# Editing a minibinder against the activation region of methionine synthase

The starting design is a 63-residue minibinder that lays two helices against the activation region of a bacterial vitamin B12-dependent methionine synthase.

Target sequence: MVQTYKPEKEECMPDKRIFLARAGAKYSTLARDQLIKKINSLFLEAYDQIDPVVWYSFFEKSELPKELIPDTFENVGKITIFLSTLGKKIDMLIEYYSDSGKTFESLIVDSWASESLEKLNENVDRKFREQFGAGTMRFSPGYGNVDMRMNKYIVERLLRADQVKVLESGVMIPRKTTTCMIGWLSV

Starting design: MSEEYEHEGGRYVIEFDDENAELIRLLVELYRETDDPAFKRILFRLMALMGQVQPGVRFERLN

A model of the two together, with the target as the first chain:
């Protein structure tokens, strides 16, 4: 059975110090202070635009097609599959800066969003490890023996996450979206 | 100017001339100063962007 929840935005914050890029140097200059202020403003703007959602379910390995099973899951009986997204608004903000010729700003927002998504995935991973014990490292289609096009099967067939579109290549929209598989060794 | 960095198992060099020095120098300074891993990764990506888009800035992996 598929479960869906909306994480609090605080679960998507990299480190709280990242919102406050510090002028921790032995001295400050106007140019340096202006750069730090601009970066922090962009981090806060990015944070305001995330709308996180997680879908997940639990499977017996035998229920899944062989093409989805990582080679590293040989000694695994049960698998958690989850899908996390930061939503479409952060994509639109990145595109806005890129289309405006503001490449520096676009990269700052894009990079922060990538760190935010990884933080969300770490927190989700931790919750499942508390429930199931020892498990494999997180695995995503596009690595090892699992083709990125398997993202379509995960999103549309297994998790039925209608907010996420999967292109023919296996690329997901919104772009700040991850599929993850964890194999449980203790169960 | 030419400096080497170790980042996540890779070795990198950044080279730049005086014409493009201020922004890249500030990014390098912030990279050295912060102990926040996420901010270091963001600064590293900005330094790499400077190597791609700014004449006179070179950013290359050595290994």
């Amino acid at each position: 059975m598929v479960q869906t929840y909306k994480p609090e935005k605080e679960e998507c914050m990299p480190d709280k110090r990242i919102f406050l890029a510090r002028a921790g140097a032995k001295y400050s200059t106007l140019a340096r202070d202006q750069l730090i202020k601009k970066i922090n403003s962009l981090f806060l703007e990015a944070y305001d635009q995330i709308d996180p959602v997680v879908w997940y379910s639990f499977f017996e390995k035998s229920e899944l097609p062989k093409e989805l099973i990582p080679d590293t899951f040989e000694n695994v009986g049960k698998i958690t599959i989850f899908l996390s997204t930061l939503g479409k608004k952060i994509d639109m903000l990145i595109e806005y800066y890129s289309d405006s010729g503001k490449t520096f700003e676009s990269l700052i927002v894009d990079s922060w969003a990538s760190e935010s998504l990884e933080k969300l995935n770490e927190n989700v991973d931790r919750k499942f490890r508390e429930q199931f014990g020892a498990g494999t490292m997180r695995f995503s289609p596009g690595y090892g023996n699992v083709d990125m096009r398997m993202n379509k099967y995960i999103v549309e067939r297994l998790l039925r996450a209608d907010q996420v579109k999967v292109l023919e290549s296996g690329v997901m929209i919104p772009r700040k979206t991850t599929t993850c598989m964890i194999g449980w060794l203790s169960v | 100017m030419s400096e080497e960095y170790e980042h996540e198992g890779g070795r990198y060099v950044i080279e730049f001339d005086d014409e493009n020095a201020e922004l890249i120098r500030l990014l390098v300074e912030l990279y050295r100063e912060t102990d926040d891993p996420a901010f270091k990764r963001i600064l590293f990506r900005l330094m790499a962007l400077m190597g791609q888009v700014q004449p006179g800035v070179r950013f290359e992996r050595l290994n």

The binder's first helix presents leucines to a surface around target Leu35 and Phe104. Its second helix follows the target helix running from Phe104 to Glu115, and the connecting loop lies beside target Asp15 and Arg17. All structures here are computed, so every binding effect is a prediction rather than a measurement.

Each design is made from the template, meaning the best design so far, and compared with it. Edited residues always belong to the binder, and edits carry forward only when a design becomes the template.

## 1. Leucine 30 to tryptophan

Leu30, in the first helix, rests against target Leu35 and Ile36. What this edit does is sharply reduce predicted binding. The model finds no reliable placement for the binder, probably because the large indole ring cannot fit a space that accommodates leucine.

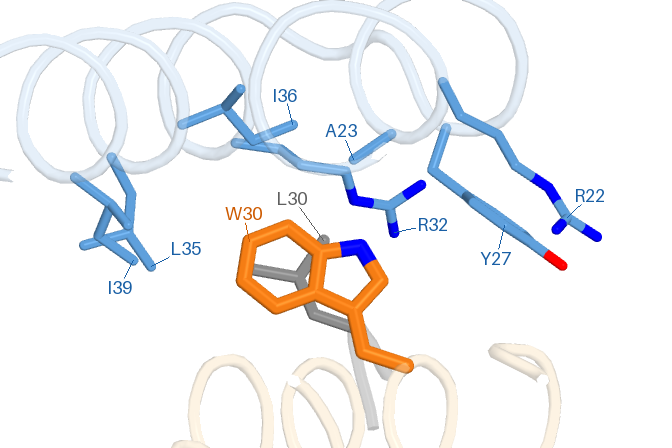
Leucine 30 (old side chain, gray) to tryptophan (new, orange), with target residues in blue, including Leu35, Ile36 and Ile39. These views use one predicted model apiece and draw its polar contacts as dashes; some don't hold up in repeat predictions, and the text doesn't count them.

## 2. Arginine 41 to tyrosine

Arg41, in the second helix, lies against target Glu115 and forms a salt bridge with it. The predicted binding verdict on tyrosine: much worsened. No dependable complex emerges. The edit removes a charge, but it also puts a rigid ring in place of a flexible chain, and that bulk may be hard to accommodate.

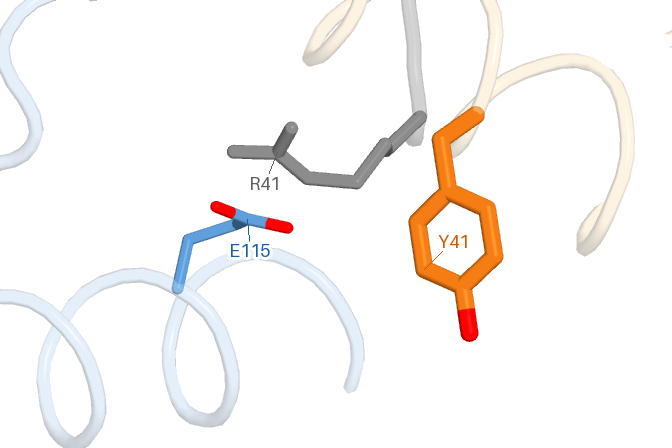
Arginine 41 to tyrosine, beside target Glu115.

## 3. Aspartate 35 to glutamine and leucine 46 to arginine

Loop residue Asp35 pairs with target Arg17, while Leu46, in the second helix, sits among target Phe104, Leu107 and Ile108. With both edits entered, computed affinity falls steeply, and the binder's position becomes uncertain. Burying arginine's charge in a hydrophobic patch is a plausible cause, although the two effects cannot be separated.

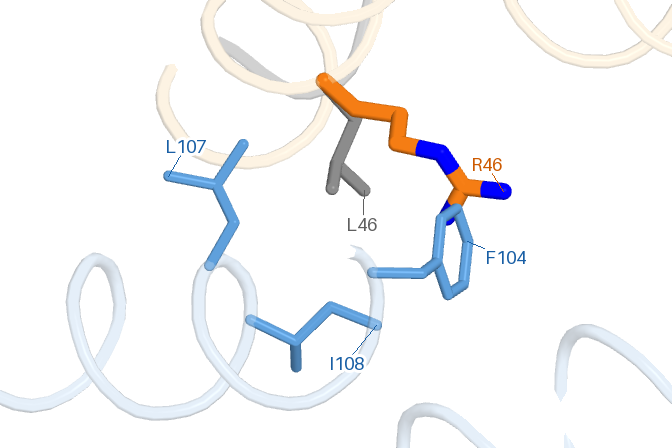
Leucine 46 to arginine, overlaid on the template's pose near target Phe104, Leu107 and Ile108.

## 4. Leucine 26 to proline and glutamate 33 to aspartate

In the first helix, Leu26 touches target Ala31, Arg32 and Leu35, and Glu33 touches target Ala25 while pairing with Arg32. With these edits, modeled binding comes out weaker than for the template.

Asp33 keeps the salt bridge, but Pro26 misses target Leu35 and the binder shifts. Despite some new contacts elsewhere, its Leu23 and Leu27 both leave target Phe104. Proline lacks a backbone amide hydrogen and may distort the helix, though the shorter aspartate could also contribute.

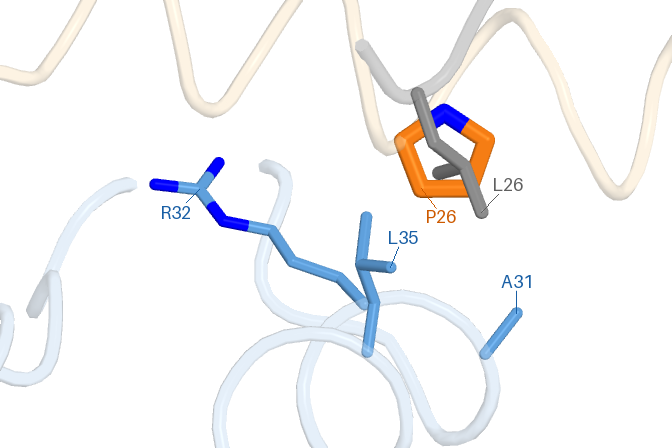
Leucine 26 to proline, with target Ala31, Arg32 and Leu35.

## 5. Phenylalanine 39 to aspartate

Phe39, early in the second helix, contacts target Ala21 and Phe43. Aspartate here sends predicted binding far below the template's.

Asp39 forms a salt bridge with target Lys16, touches Phe19 and Leu20, and hydrogen-bonds to the Leu20 backbone. These gains apparently cannot repay the loss of aromatic packing on target Phe43 and the cost of stripping water from a carboxylate.

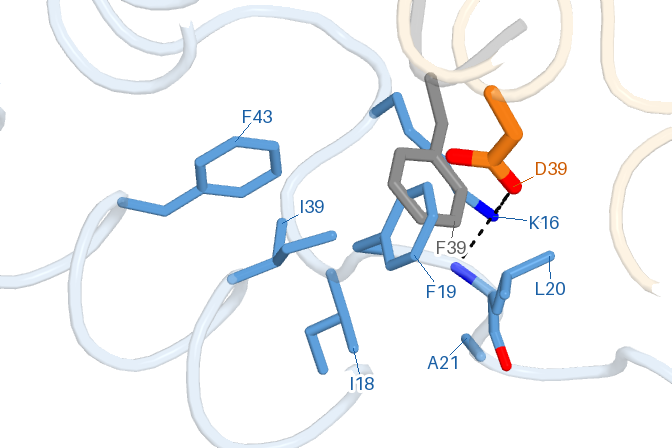
Phenylalanine 39 to aspartate, among target residues including Lys16, Phe19, Leu20 and Phe43.

## 6. Glutamate 33 to lysine and aspartate 35 to lysine

Glu33 and Asp35 form salt bridges with target Arg32 and Arg17, respectively. The effect of reversing both charges is to cut predicted binding severely. No trustworthy pose results. The likely explanation is that two attractions become repulsions, though neither lysine is tested alone.

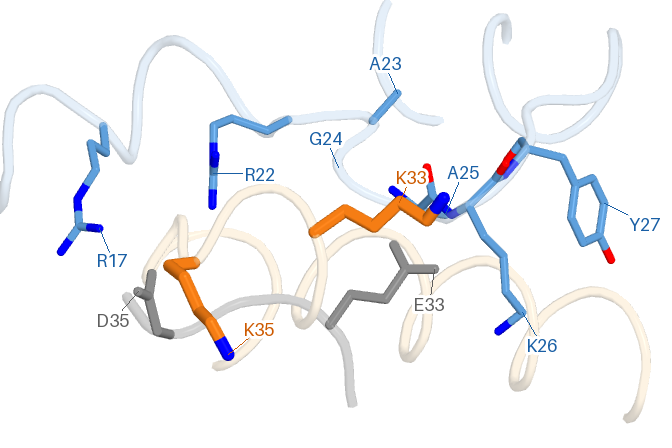
Glutamate 33 and aspartate 35 to lysine, overlaid on the template's pose near target Arg17, Arg22, Ala25 and Lys26.

## 7. Aspartate 36 to serine

Asp36, in the loop, lies close to another negative side chain, target Asp15. The predicted verdict on binding: improved. This design becomes the template.

Ser36 hydrogen-bonds to target Asp15, while binder Phe39 loses contact with target Ala21. The gain probably comes from replacing a repelling charge with a small hydroxyl group that can donate a hydrogen bond.

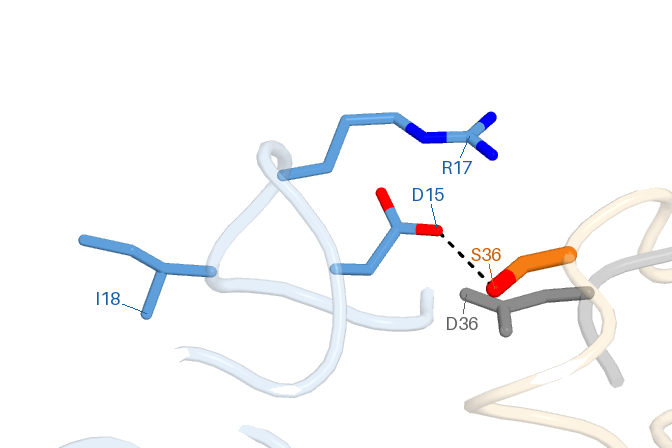
Aspartate 36 to serine, beside target Asp15, Arg17 and Ile18.

## 8. Leucine 27 to valine

Leu27 reaches from the first helix to target Phe104. With valine entered, expected affinity worsens. Val27 loses that contact and only grazes target Leu35. Valine is also hydrophobic but is one carbon shorter, which suggests that reach matters here.

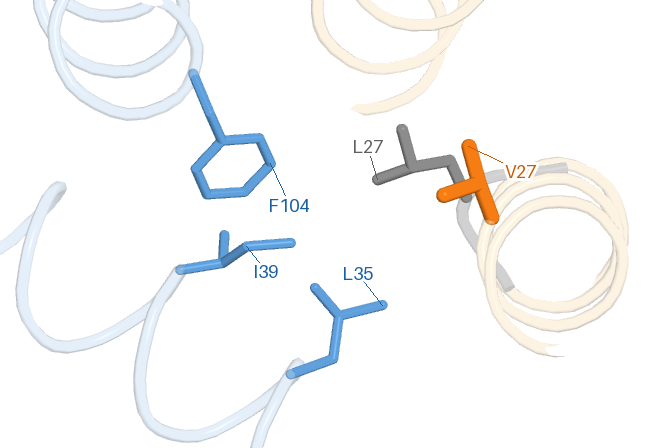
Leucine 27 to valine, with target Leu35, Ile39 and Phe104.

## 9. Alanine 38 to arginine and leucine 43 to glutamine

In the second helix, Ala38 fits against target Pro14 and Glu115, whereas Leu43 has no persistent target contact. With both edits, predicted binding comes out far weaker than for the template, and the model cannot settle on a placement. Arginine may crowd a tight site, or glutamine may weaken the binder's own packing.

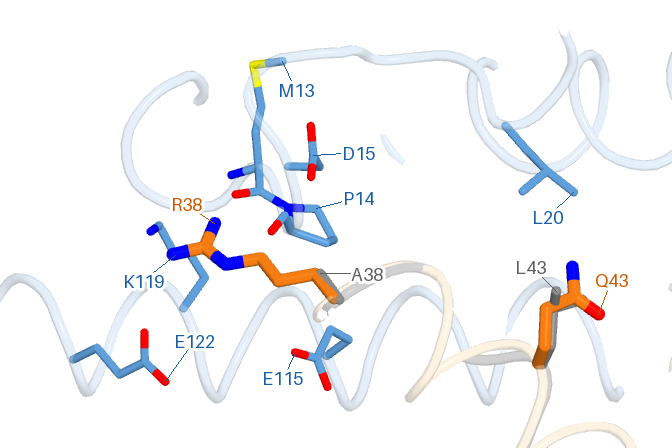
Alanine 38 to arginine and leucine 43 to glutamine, overlaid on the template's pose with target Pro14, Asp15 and Glu115.

## 10. Leucine 27 to methionine and isoleucine 42 to aspartate

Leu27 touches target Phe104, and Ile42, in the second helix, nestles among target Pro14, Phe43, Ser111, Trp112 and Glu115. This pair takes computed binding far down from the template's level and leaves no reliable pose. A carboxylate in a partly aromatic pocket seems the harsher change, but methionine's share is unknown.

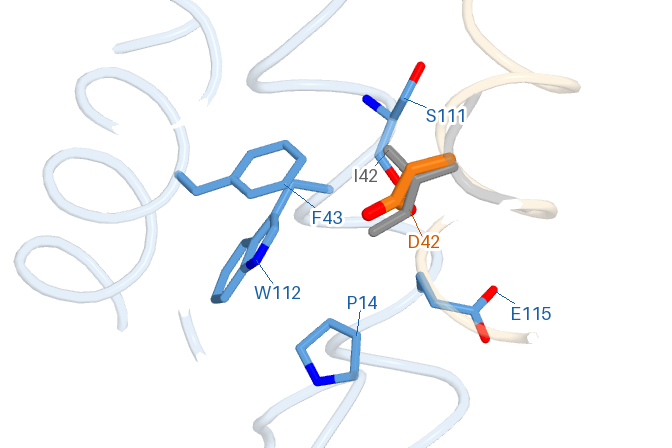
Isoleucine 42 to aspartate, overlaid on the template's pose near target Phe43, Trp112 and Glu115.

## 11. Isoleucine 42 to tyrosine and leucine 46 to glutamine

Ile42 occupies the pocket beside target Phe43 and Trp112. Leu46 covers target Phe104, Leu107 and Ile108 and has a backbone hydrogen bond with Ser111. What these edits do is greatly reduce predicted binding. The new contacts are uncertain, but tyrosine may overfill the pocket, and glutamine's amide may find no partner on the nonpolar patch.

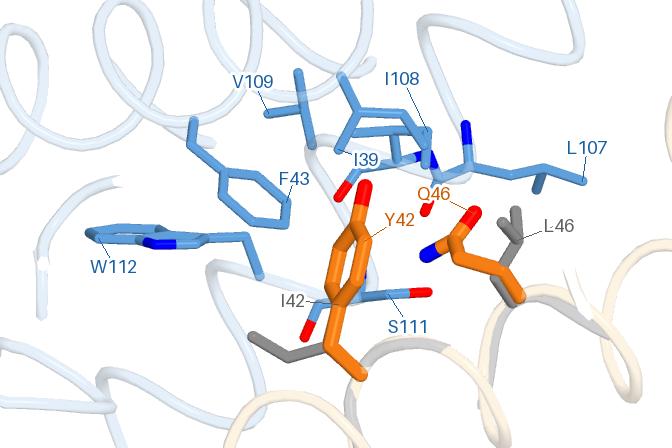
Isoleucine 42 to tyrosine and leucine 46 to glutamine, overlaid on the template's pose near target Phe43, Ile108 and Trp112.

## 12. Glutamate 29 to asparagine

In the template, first-helix Glu29 forms a salt bridge with target Arg32. The modeled binding verdict: worsened. Asn29 makes no lasting contact with the target. Being both shorter and neutral, it presumably can neither reach nor attract the arginine.

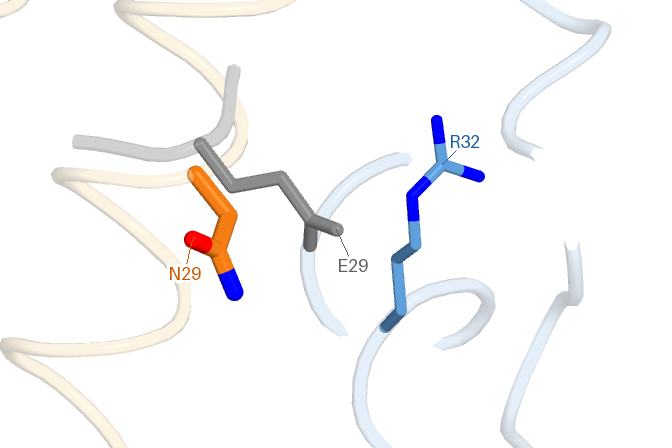
Glutamate 29 to asparagine, with target Arg32.

## 13. Glutamate 33 to isoleucine and serine 36 to tyrosine

Glu33 pairs with target Arg32, and Ser36 hydrogen-bonds to target Asp15. Once both edits are made, predicted affinity drops a long way.

Ile33 touches target Ala23 and Tyr36 leans on Asp15, but neither preserves the original polar interaction. Binder Ala38 and Phe39 gain backbone hydrogen bonds to target Asp15, while Asp35 loses target Arg17 and Leu46 loses target Phe104. Bulky, less polar groups seem a poor match for this charged region.

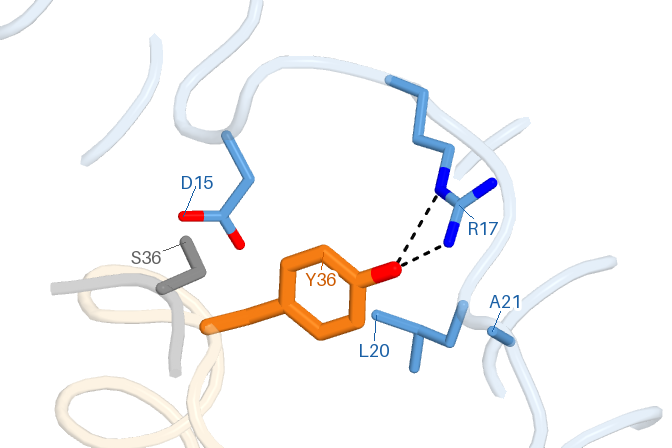
Serine 36 to tyrosine, beside target Asp15, Arg17, Leu20 and Ala21.

## 14. Phenylalanine 39 to histidine and isoleucine 42 to tyrosine

Phe39 now contacts target Asp15, Phe19, Leu20 and Phe43, and Ile42 fills the adjoining pocket by target Trp112. With these edits, computed binding comes out much weaker than for the template, with no convincing pose. Histidine is more polar than phenylalanine and tyrosine is larger than isoleucine, so either could upset the packing around target Phe43.

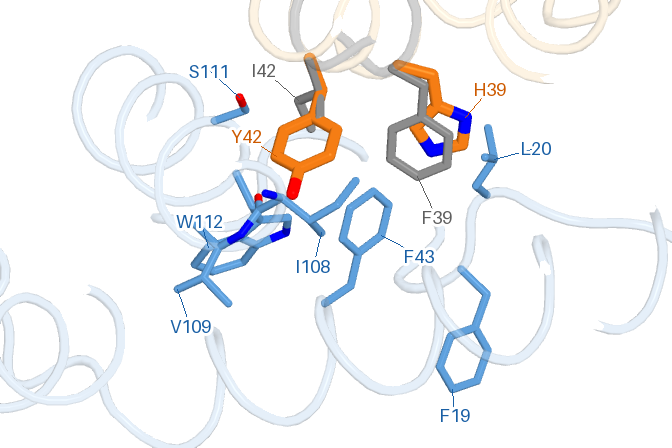
Phenylalanine 39 to histidine and isoleucine 42 to tyrosine, overlaid on the template's pose near target Phe19, Phe43 and Trp112.

## 15. Glutamate 29 to glutamine and leucine 46 to valine

Glu29 pairs with target Arg32, while Leu46 meets target Phe104, Leu107 and Ile108 and makes a backbone hydrogen bond with Ser111. These edits put predicted binding above the template's, and both carry forward.

Gln29 only brushes target Arg32, and Val46 keeps the hydrophobic contacts without the hydrogen bond. Binder Leu30 gains contact with target Arg32, while Asp35 loses its salt bridge. Valine may fit the patch more comfortably, and glutamine retains reach that asparagine lacks, but neither edit can be credited alone.

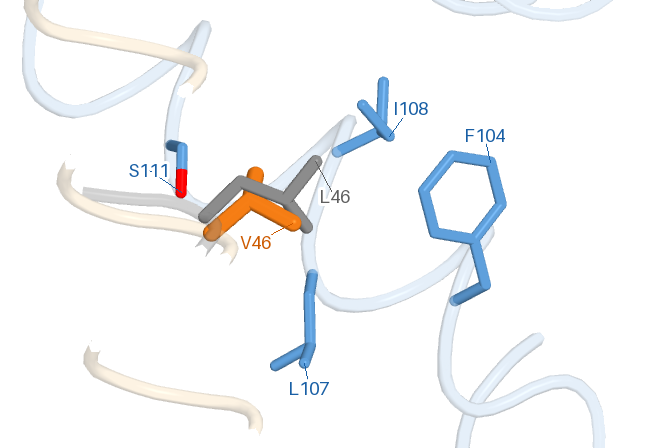
Leucine 46 to valine, with target Phe104, Leu107, Ile108 and Ser111.

## 16. Serine 36 to asparagine and leucine 49 to lysine

Ser36 hydrogen-bonds to target Asp15 and touches Arg17 and Ile18. Leu49, in the second helix, rests on target Leu107. Together, the edits markedly reduce expected binding.

Asn36 loses the hydrogen bond and scarcely meets the target loop. Lys49 still touches target Leu107 and adds a salt bridge to Asp110, but binder Met50 loses Leu107. The new charge pair apparently cannot offset the poorer fit.

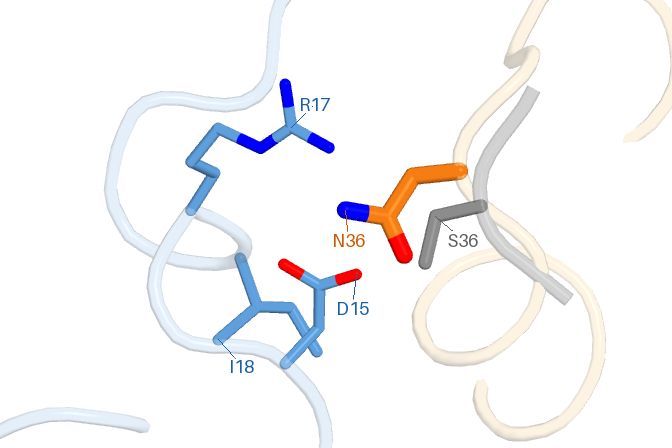
Serine 36 to asparagine, beside target Asp15, Arg17 and Ile18.

## 17. Valine 13 to arginine and phenylalanine 44 to histidine

Neither Val13, in the second strand, nor Phe44, in the second helix, consistently touches the target. The predicted binding verdict on the pair: improved. This design becomes the template.

The new residues also stay off the target. Binder Ala38 trades target Glu115 for Pro14, and Phe39 gains target Asp15 and Phe19, while Leu30 loses target Arg32 and Ser36 loses target Arg17. These shifts do not clearly explain the improvement.

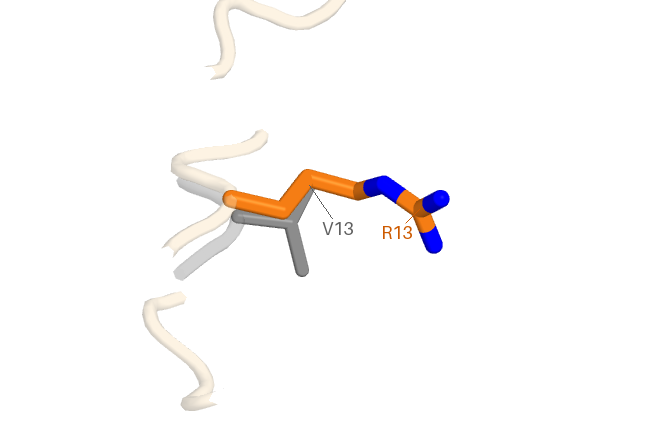
Valine 13 to arginine, with no target residue close enough to draw.

## 18. Arginine 41 to alanine

Arg41 lies against target Glu115 and pairs with its charge. With alanine entered, predicted affinity is roughly maintained, and the template stays unchanged.

Ala41 still touches target Glu115, binder Arg45 gains packing against that residue, and Val46 adds a backbone hydrogen bond with target Ser111. The Arg41 salt bridge thus appears dispensable, which points to tyrosine's shape as the problem in design 2.

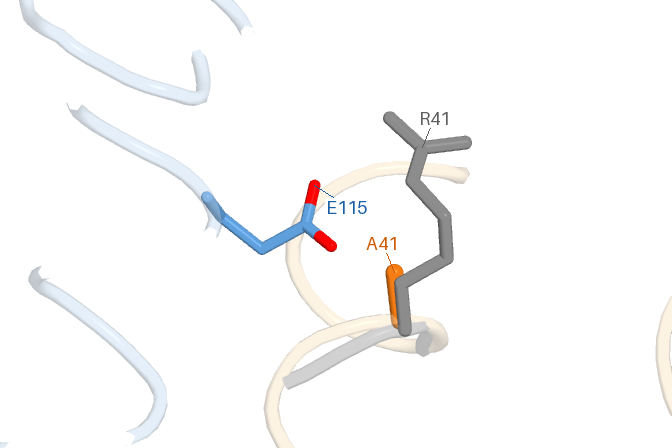
Arginine 41 to alanine, beside target Glu115.

## What this target wants from a binder

Design 17 is the best overall, with predicted binding far better than the start's. It carries valine 13 to arginine, glutamate 29 to glutamine, aspartate 36 to serine, phenylalanine 44 to histidine and leucine 46 to valine. Its interface is modeled with confidence and includes the salt bridge from Asp35 to target Arg17.

Final design: MSEEYEHEGGRYRIEFDDENAELIRLLVQLYRETDSPAFKRILHRVMALMGQVQPGVRFERLN

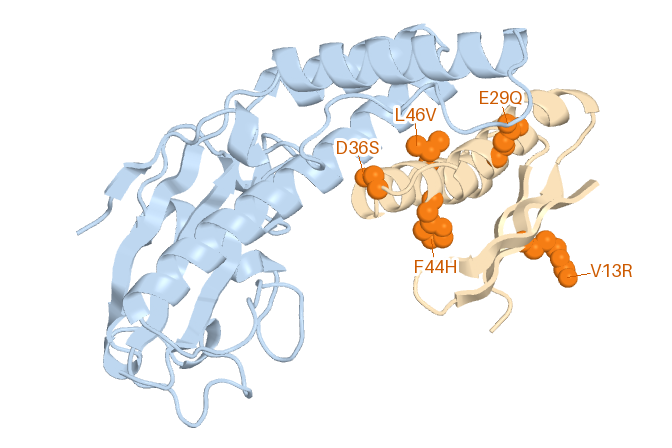
The final complex, with the target pale blue, the binder pale orange and side chains that differ from the start as orange spheres.

The predictions favor a hydrophobic center with closely matched side-chain sizes. Binder leucines 23, 26, 27 and 30 cover the surface around target Leu35 and Phe104. An aromatic Phe39 and an aliphatic Ile42 meet target Phe43, and a compact Val46 sits on target Phe104, Leu107 and Ile108. Binder Leu49, Met50 and Val53 extend the packing around target Leu107.

At the rim, they favor acidic residues at binder positions 33 and 35, facing target Arg32 and Arg17, and a small hydrogen-bond donor at 36, facing target Asp15. Position 29 appears to suit a long polar side chain. Binder Arg45 pairs with target Glu115, while position 41 accepts arginine or alanine.

The single edits argue against large rings at 30 and 41, shorter side chains at 27 and 29, and negative charge at 36 and 39. Less conclusively, the paired edits argue against proline at 26, lysine at 33, 35 or 49, added bulk at 36, 38 or 42, and polar or charged residues at 42 or 46. In these models, a new salt bridge is no assurance of stronger binding when existing packing is lost.